# Changing a nanobody against a cupin barrel protein

The target is a Cupin 2 conserved barrel domain-containing protein.

Target sequence: MGSGLQIIRREQSARSRQHRGIFSQVIYERDGLEILHTEMESGSVFDSQEFGDFSAAHYVIEGTPVFRQLHERADLMPGDSIVFLDQNAYTISNGAPDRSVFLSVLFKPCAAQLESNQLATKETLA

Starting nanobody (numbered sequentially, not by an antibody scheme): DVQLQESGGGLVQAGGSLRLSCAASGSIDSFDMVGWWRQAPGKEREFVARIVDGGDTALADSVKGRFTISIDSAENTLALQMNRLKPEDTAVYYCFAVGARRYWGQGTQVTVSS

Backbone model:
Amino acid sequence: MGSGLQIIRREQSARSRQHRGIFSQVIYERDGLEILHTEMESGSVFDSQEFGDFSAAHYVIEGTPVFRQLHERADLMPGDSIVFLDQNAYTISNGAPDRSVFLSVLFKPCAAQLESNQLATKETLA
Amino acid sequence: DVQLQESGGGLVQAGGSLRLSCAASGSIDSFDMVGWWRQAPGKEREFVARIVDGGDTALADSVKGRFTISIDSAENTLALQMNRLKPEDTAVYYCFAVGARRYWGQGTQVTVSS
Repeated sequence: MGSGLQIIRREQSARSRQHRGIFSQVIYERDGLEILHTEMESGSVFDSQEFGDFSAAHYVIEGTPVFRQLHERADLMPGDSIVFLDQNAYTISNGAPDRSVFLSVLFKPCAAQLESNQLATKETLA
Repeated sequence: DVQLQESGGGLVQAGGSLRLSCAASGSIDSFDMVGWWRQAPGKEREFVARIVDGGDTALADSVKGRFTISIDSAENTLALQMNRLKPEDTAVYYCFAVGARRYWGQGTQVTVSS
């Protein structure tokens, strides 16, 4: 097999998005899995419902973003991670004066696992 | 569902002032962040100002020293005081709030004539 190594430089992203103070670089995208490096300027807001249904994990690199799903609020710091076990919508907001930077893994679990995750989340959040 | 309604927009001469208000259907103090964005013709929306839970404020560099953002908890409104207005401030101004969702108002037009 040939080399599987690929280097994704921040300045040479093959695909990036920019919208209302949010700058995302796609690191990897295949088979329902997406890995993103995201920078959010002060005052910017990500609403997951605008991007479809997915499960997600986020790892904070810089800043103090706020994550919210329903009534559950999490104020994260660099090094913290948060996982959304279902495909229910959530928001990320950067209310700090400095930018927030985080790595995101977006994915669609299989149907059986998705059903179990959504049931557990409803019971926890209710 | 949260409803936001802006008021106070209009036409004003350069150097003048306007005060925008945003009324919310739910308690404005319950959101993680509230504030204002604006959209000039042919451009994307851009950040203007916000207040976070706990009361800290921030404004975009382009409006610092000229605009002030505040909440009136008794009236349940968010306000944007805009002083020393410039033609570059001409835009539709949108109130926003974020909690479980991000909510926008319908916008109010501000036009600054030279």

All structures and shifts in binding described here are computed predictions, not laboratory measurements.

## Variant 1

Binder Arg101, in CDR3, forms a salt bridge with target Asp47 and a hydrogen bond with target Gln49. What does p.Arg101Lys do?

In silico, it greatly underperforms the starting design, which remains the template for further changes. No reliable binding pose emerges. Lysine keeps the charge, so arginine's reach and branched hydrogen-bonding tip probably matter.

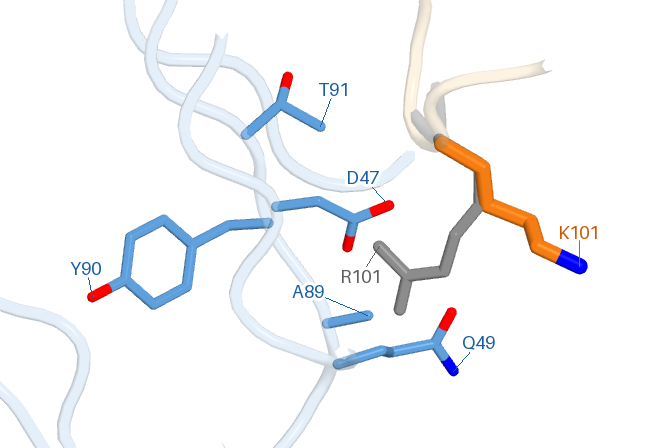
The p.Arg101Lys change (old side chain gray, new orange) beside target Asp47, Gln49 and Thr91 (blue). These views use one predicted model apiece and draw its polar contacts as dashes; some don't hold up in repeat predictions, and the text doesn't count them.

## Variant 2

In CDR3, Gly99's backbone hydrogen-bonds to target Thr91, while binder Arg102 contacts target Val45, Asp47 and Glu50 near the like-charged target Arg20. How do p.Gly99Leu and p.Arg102Phe fare together?

The pair outperforms the template in silico and is carried forward. Leu99 keeps the backbone bond, and Phe102 rests against target Arg20, Val45 and Asp47. Added packing and less repulsion may outweigh losing the salt bridge to target Glu50, though neither change is isolated.

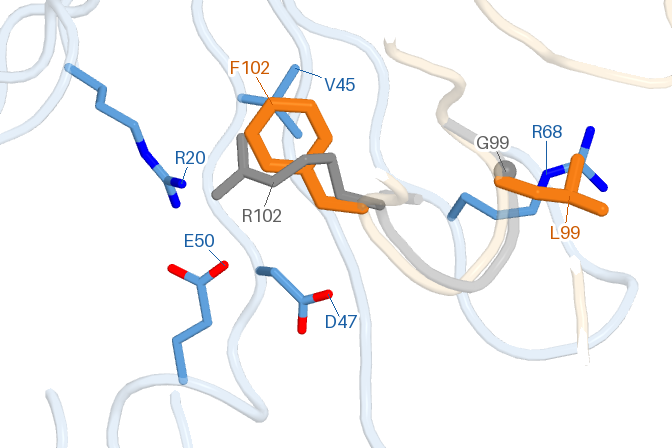
The p.Gly99Leu and p.Arg102Phe changes with target Arg20, Val45, Asp47 and Arg68.

## Variant 3

Arg50, in CDR2, lies against target Gly95 and hydrogen-bonds to its backbone. What follows from p.Arg50Ser?

This variant outperforms the template in silico and replaces it. Ser50 makes no lasting target contact, so the contacts do not explain the gain.

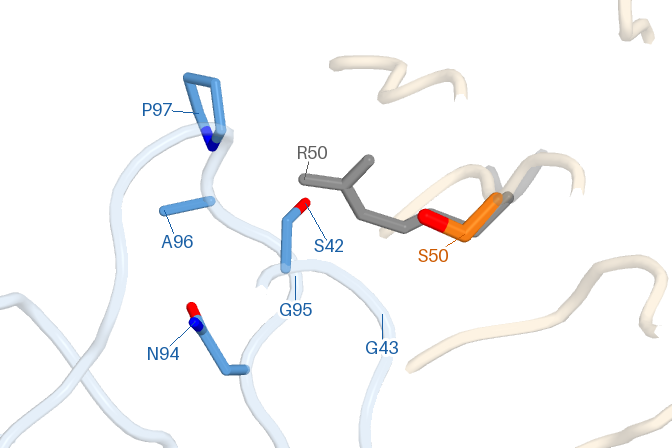
The p.Arg50Ser change near target Asn94 and Gly95.

## Variant 4

Phe96, in CDR3, grazes target Gly43 and Val45, and binder Arg101 engages target Asp47 and Gln49. What if p.Phe96Leu accompanies p.Arg101Lys?

The combination underperforms heavily in silico and is dropped. It finds no dependable pose. Lys101 alone already behaves this way, so leucine's part cannot be read here.

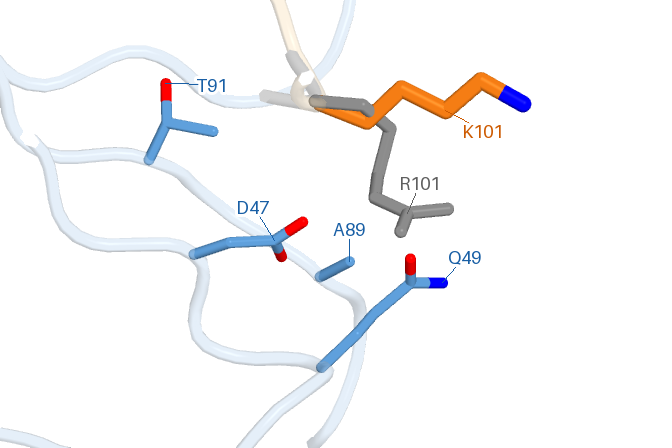
The p.Arg101Lys change with target Asp47 and Gln49.

## Variant 5

Binder Leu99 hydrogen-bonds to target Thr91 through its backbone. How does p.Leu99Ile compare?

It underperforms by a wide margin in silico, and leucine stays. The binder cannot be placed reliably. Isoleucine branches right beside the backbone, which may disturb the loop's shape.

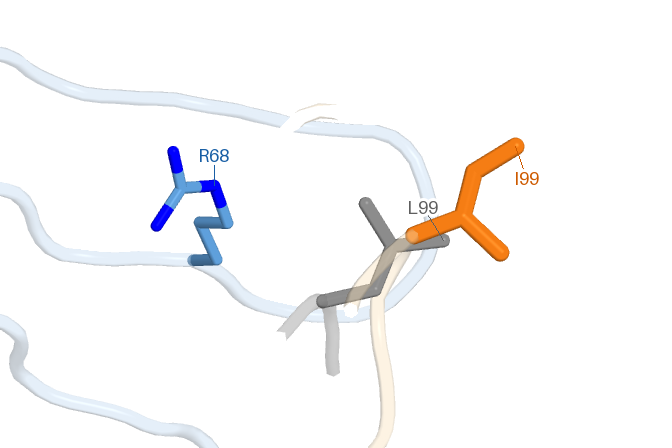
The p.Leu99Ile change beside target Arg68.

## Variant 6

What happens when p.Leu99Trp replaces that same leucine, whose backbone meets target Thr91?

The variant roughly matches the template in silico and is not kept. Trp99 retains the backbone bond, leans on target Arg68 and hydrogen-bonds to target Leu70's backbone. Extra contacts evidently need not improve predicted binding.

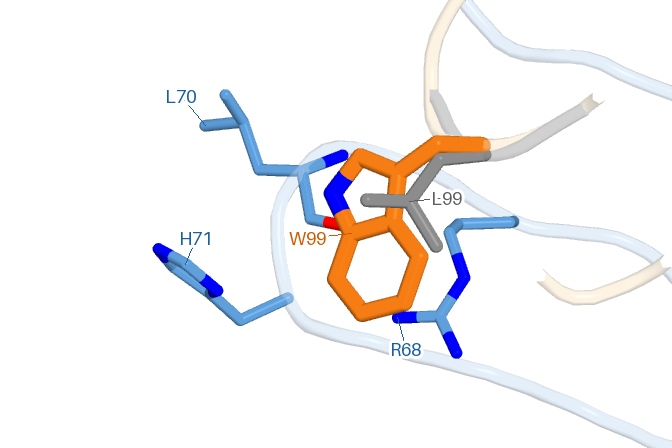
The p.Leu99Trp change with target Arg68, Leu70 and His71.

## Variant 7

Binder Arg101 holds target Asp47 and Gln49, while binder Phe102 covers target Arg20, Val45 and Asp47. What comes of p.Arg101Lys with p.Phe102Glu?

In silico they underperform severely, so the template stands. Lys101 only brushes target Asp47 and Thr91. Glu102 gains a salt bridge to target Arg20 but approaches the acidic target Asp47 and Glu50. Lost arginine bonds and new repulsion may both contribute.

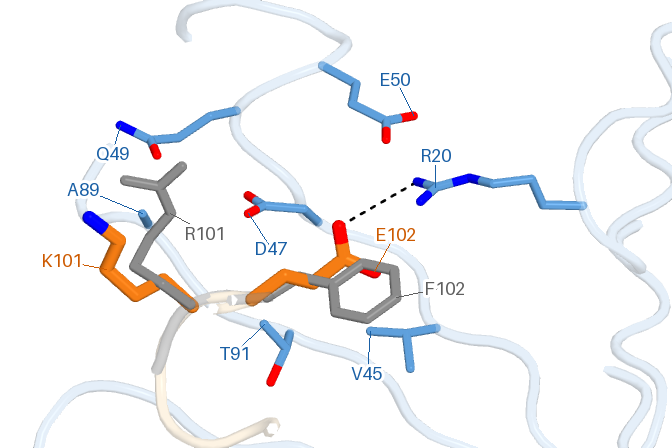
The p.Arg101Lys and p.Phe102Glu changes with target Arg20, Asp47, Gln49 and Glu50.

## Variant 8

The small Ala100, in CDR3, sits against target Leu70. What is the effect of p.Ala100Tyr?

Performance in silico is about level, and alanine stays. Tyr100 touches target Gln69 as well as Leu70, suggesting room for a ring but little reward for it.

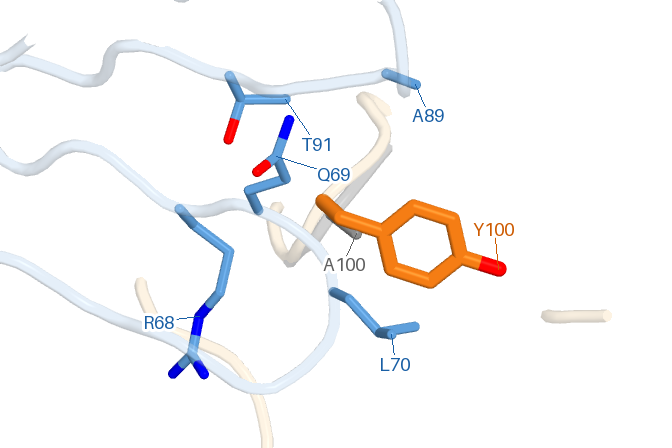
The p.Ala100Tyr change beside target Gln69 and Leu70.

## Variant 9

How does p.Arg101Asn fare, given the binder arginine's bonds to target Asp47 and Gln49?

It greatly underperforms in silico and is discarded. Asn101 merely skims target Thr91, and binder Phe102 loses its backbone hydrogen bond to target Asp47. A short, neutral amide apparently cannot anchor this stretch of loop.

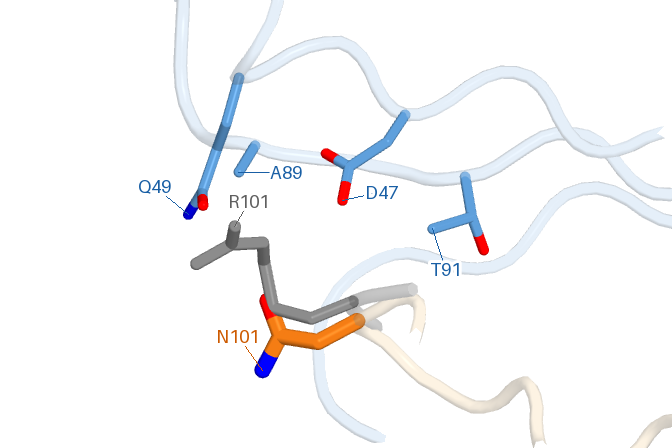
The p.Arg101Asn change with target Asp47, Gln49 and Thr91.

## Variant 10

Binder Leu99 bonds through its backbone to target Thr91, and binder Ala100 touches target Leu70. What do p.Leu99Asp and p.Ala100Ser bring?

Together they underperform badly in silico, and neither is kept. The backbone bond survives, and Ser100 contacts target Gln69 and Leu70, so the contacts offer no explanation. Partly burying polar groups may be costly.

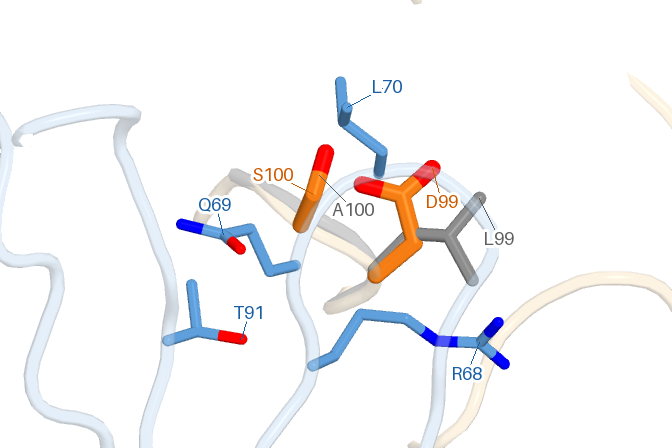
The p.Leu99Asp and p.Ala100Ser changes near target Gln69, Leu70 and Thr91.

## Variant 11

Binder Phe96 lightly meets target Gly43 and Val45, and binder Phe102 lies across target Arg20, Val45 and Asp47. What about p.Phe96Ile plus p.Phe102Trp?

The variant underperforms sharply in silico, leaving the template unchanged. With no trustworthy pose and neither change isolated, the cause remains open.

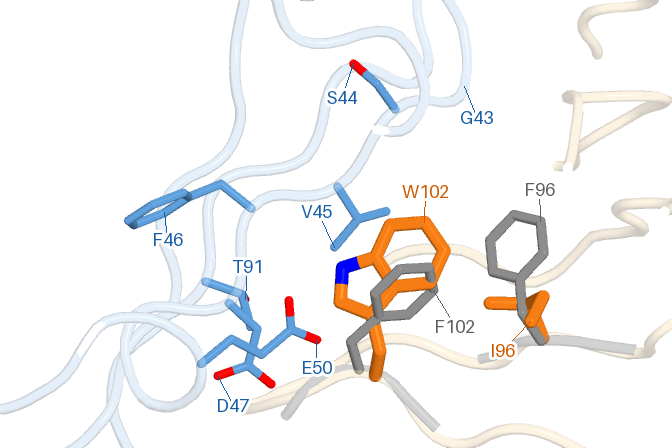
The p.Phe96Ile and p.Phe102Trp changes, laid onto the template's pose, with target Gly43, Val45 and Asp47.

## Variant 12

Binder Phe96 makes only glancing contact with target Gly43 and Val45. What does p.Phe96Leu do alone?

In silico it underperforms greatly, so phenylalanine stays. No convincing pose is found. Such faint contacts hardly explain the loss; the ring may instead support the binder's own structure at the base of CDR3.

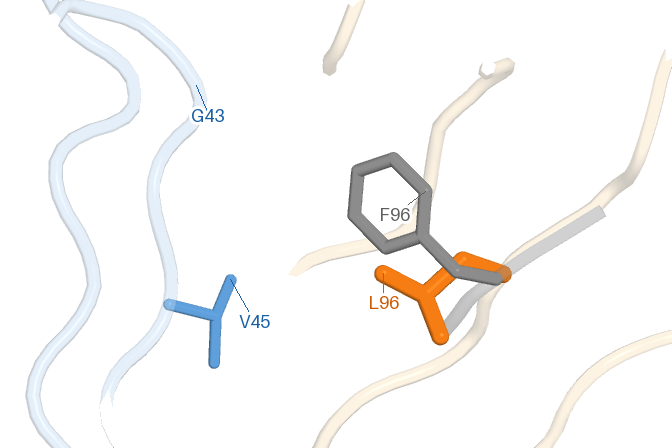
The p.Phe96Leu change beside target Gly43 and Val45.

## Variant 13

Between them, binder Arg101 and Phe102 contact target Arg20, Val45, Asp47 and Gln49. How do p.Arg101Asn and p.Phe102Asn perform?

They underperform heavily in silico and are set aside. The pose is uncertain. Asn101 alone causes a large loss, so it could account for this one.

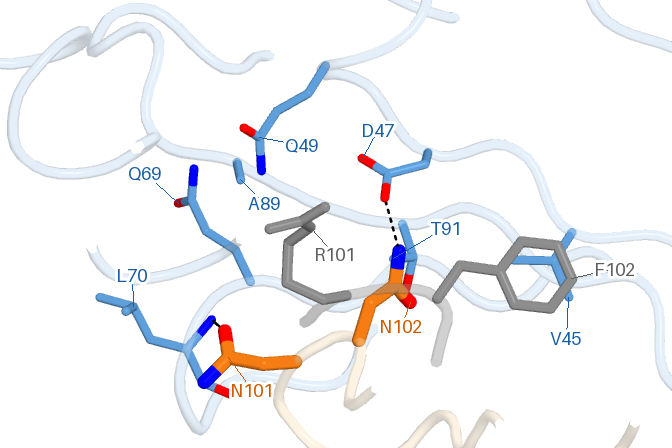
The p.Arg101Asn and p.Phe102Asn changes with target Val45, Asp47 and Gln49.

## Variant 14

Binder Leu99 offers target Thr91 a backbone hydrogen bond, while binder Phe102 rests on target Arg20, Val45 and Asp47. What results from p.Leu99Phe with p.Phe102Leu?

The exchange outperforms in silico and becomes the template. Phe99 keeps the bond and adds packing against target Arg68 and His71, whose flat groups plausibly suit a ring. Leu102 gives up target Arg20 but retains Val45 and Asp47. Either change, or both, could be responsible.

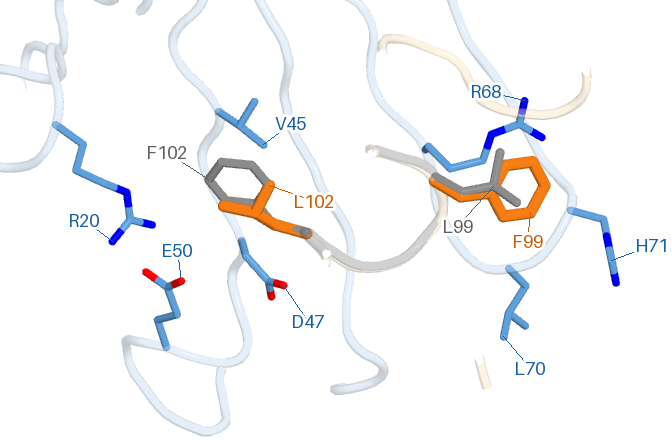
The p.Leu99Phe and p.Phe102Leu changes with target Val45, Asp47, Arg68 and His71.

## Variant 15

Binder Phe99 now meets target Arg68 and His71, and binder Leu102 meets target Val45 and Asp47. Where do p.Phe99Leu and p.Leu102Glu lead?

This pair underperforms in silico and is not adopted. Leu99 lacks the ring's packing, while Glu102 pairs with target Arg20 but sits near target Asp47 and Glu50. Lost packing and repulsion may outweigh the new salt bridge.

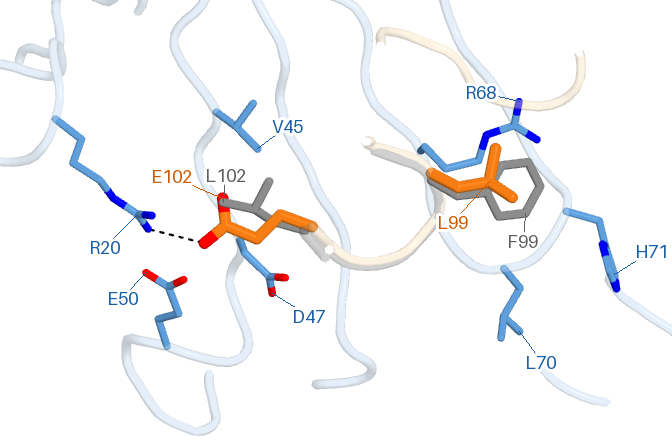
The p.Phe99Leu and p.Leu102Glu changes with target Arg20, Asp47, Glu50, Arg68 and His71.

## Variant 16

Val52, in CDR2, touches target Gly95, and binder Leu102 touches target Val45 and Asp47. How does p.Val52Gln with p.Leu102Trp compare?

In silico the variant underperforms, and the template holds. Gln52 adds a hydrogen bond to target Gly95's backbone. Trp102 reaches target Arg20, but binder Trp104 loses its contact there. The tryptophans may compete for space, although Gln52 could also be responsible.

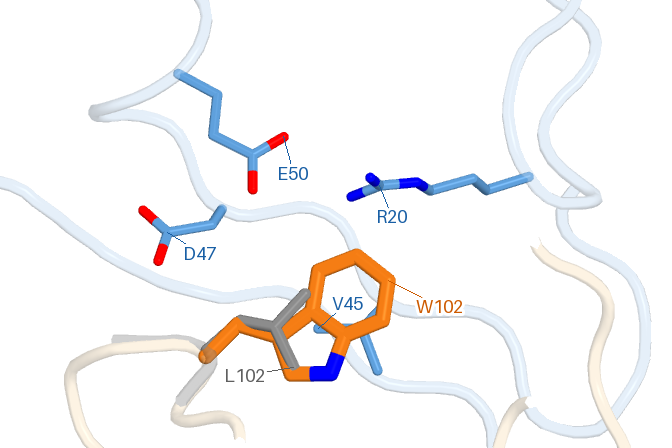
The p.Leu102Trp change near target Arg20, Val45 and Asp47.

## Variant 17

Val98, in CDR3, nestles against target Val45 and Thr91. What difference does p.Val98Thr make?

The two designs are about even in silico, so valine remains. Thr98 keeps target Val45 but loses Thr91, while binder Met33 and Trp37 gain packing elsewhere. These shifts may cancel out.

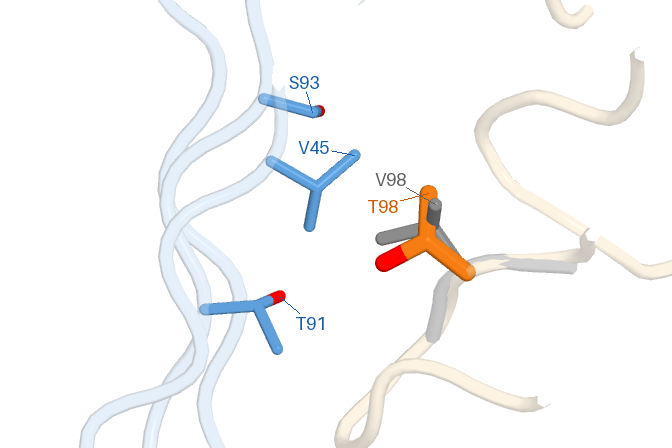
The p.Val98Thr change beside target Val45 and Thr91.

## Variant 18

Asp32, in CDR1, forms salt bridges with target Arg68 and Arg73, and CDR2's Asp53 also pairs with target Arg73. What do p.Asp32Gly and p.Asp53Arg do?

They underperform by a large margin in silico and are rejected. Gly32 offers only a backbone hydrogen bond to target Arg68, and Arg53 brings positive charge near target Arg73. Lost charge complementarity is the likely cause, though the changes' shares are unknown.

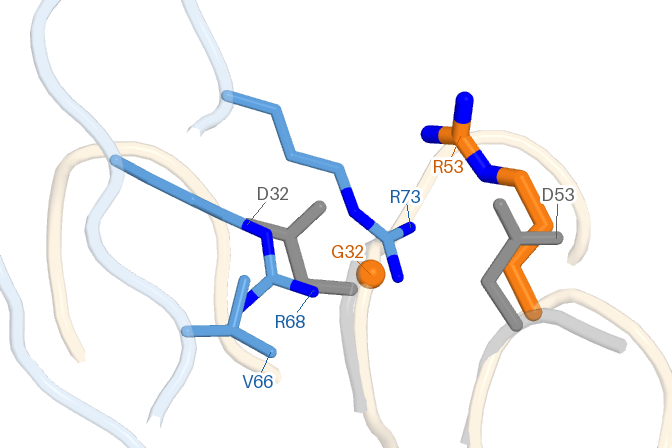
The p.Asp32Gly and p.Asp53Arg changes with target Arg68 and Arg73.

## Variant 19

In CDR2, Asp53 pairs with target Arg73, and Ala58 just grazes target Ser42 and Gly95. How do p.Asp53Glu and p.Ala58Ser fare?

They roughly tie with the template in silico and are not carried forward. Glu53 preserves the salt bridge, and Ser58 hydrogen-bonds to target Gly95's backbone. Charge seems to matter more than length at position 53.

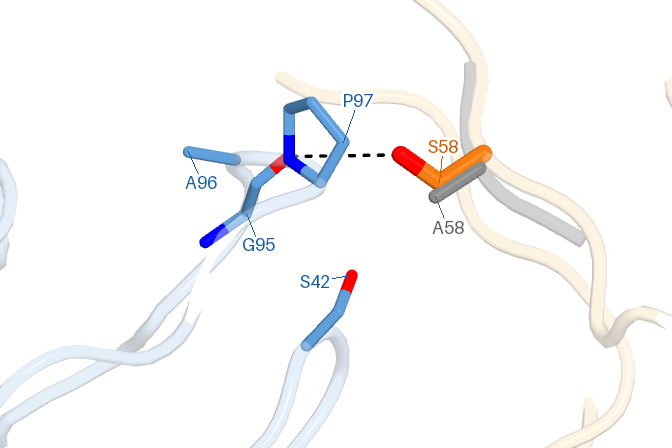
The p.Ala58Ser change near target Ser42 and Gly95.

## The resulting design

The best design is variant 14, carrying p.Arg50Ser, p.Gly99Phe and p.Arg102Leu relative to the start. It far outperforms the starting nanobody in silico, and its interface is predicted with confidence.

Final sequence: DVQLQESGGGLVQAGGSLRLSCAASGSIDSFDMVGWWRQAPGKEREFVASIVDGGDTALADSVKGRFTISIDSAENTLALQMNRLKPEDTAVYYCFAVFARLYWGQGTQVTVSS

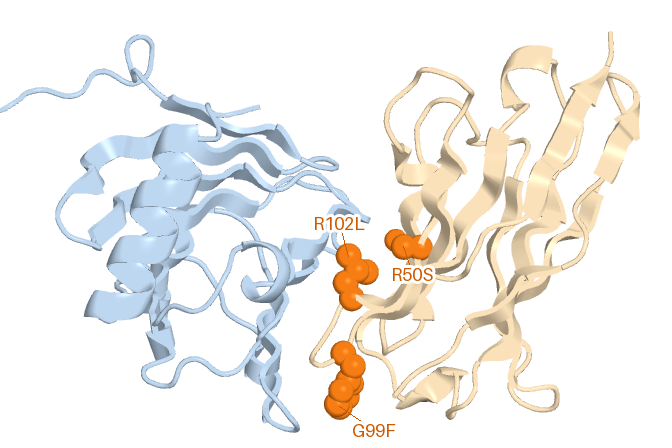
The final complex, with the target pale blue, the binder pale orange and side chains that differ from the start as orange spheres.

## What this target wants from a binder

The predictions favor an interface built around CDR3, with binder Arg101 bonded to target Asp47 and Gln49. Neither lysine nor asparagine substitutes for it. They also favor keeping binder Phe96, despite its faint contact.

At binder position 102, they favor a hydrophobic side chain, leucine or phenylalanine, over target Val45. The target surface there carries both charges, so a charged residue meets repulsion as well as attraction. The best modelled combination joins binder Leu102 with Phe99, whose ring lies against target Arg68 and His71.

Outside CDR3, they favor acidic residues at binder positions 32 and 53, facing target Arg68 and Arg73, and serine over arginine at position 50. Binder Thr98 and Tyr100 are each tolerated without predicted gain.

The predictions disfavor isoleucine at binder position 99, Asp99 together with Ser100, and every combination tried that puts glutamate, asparagine or tryptophan at position 102.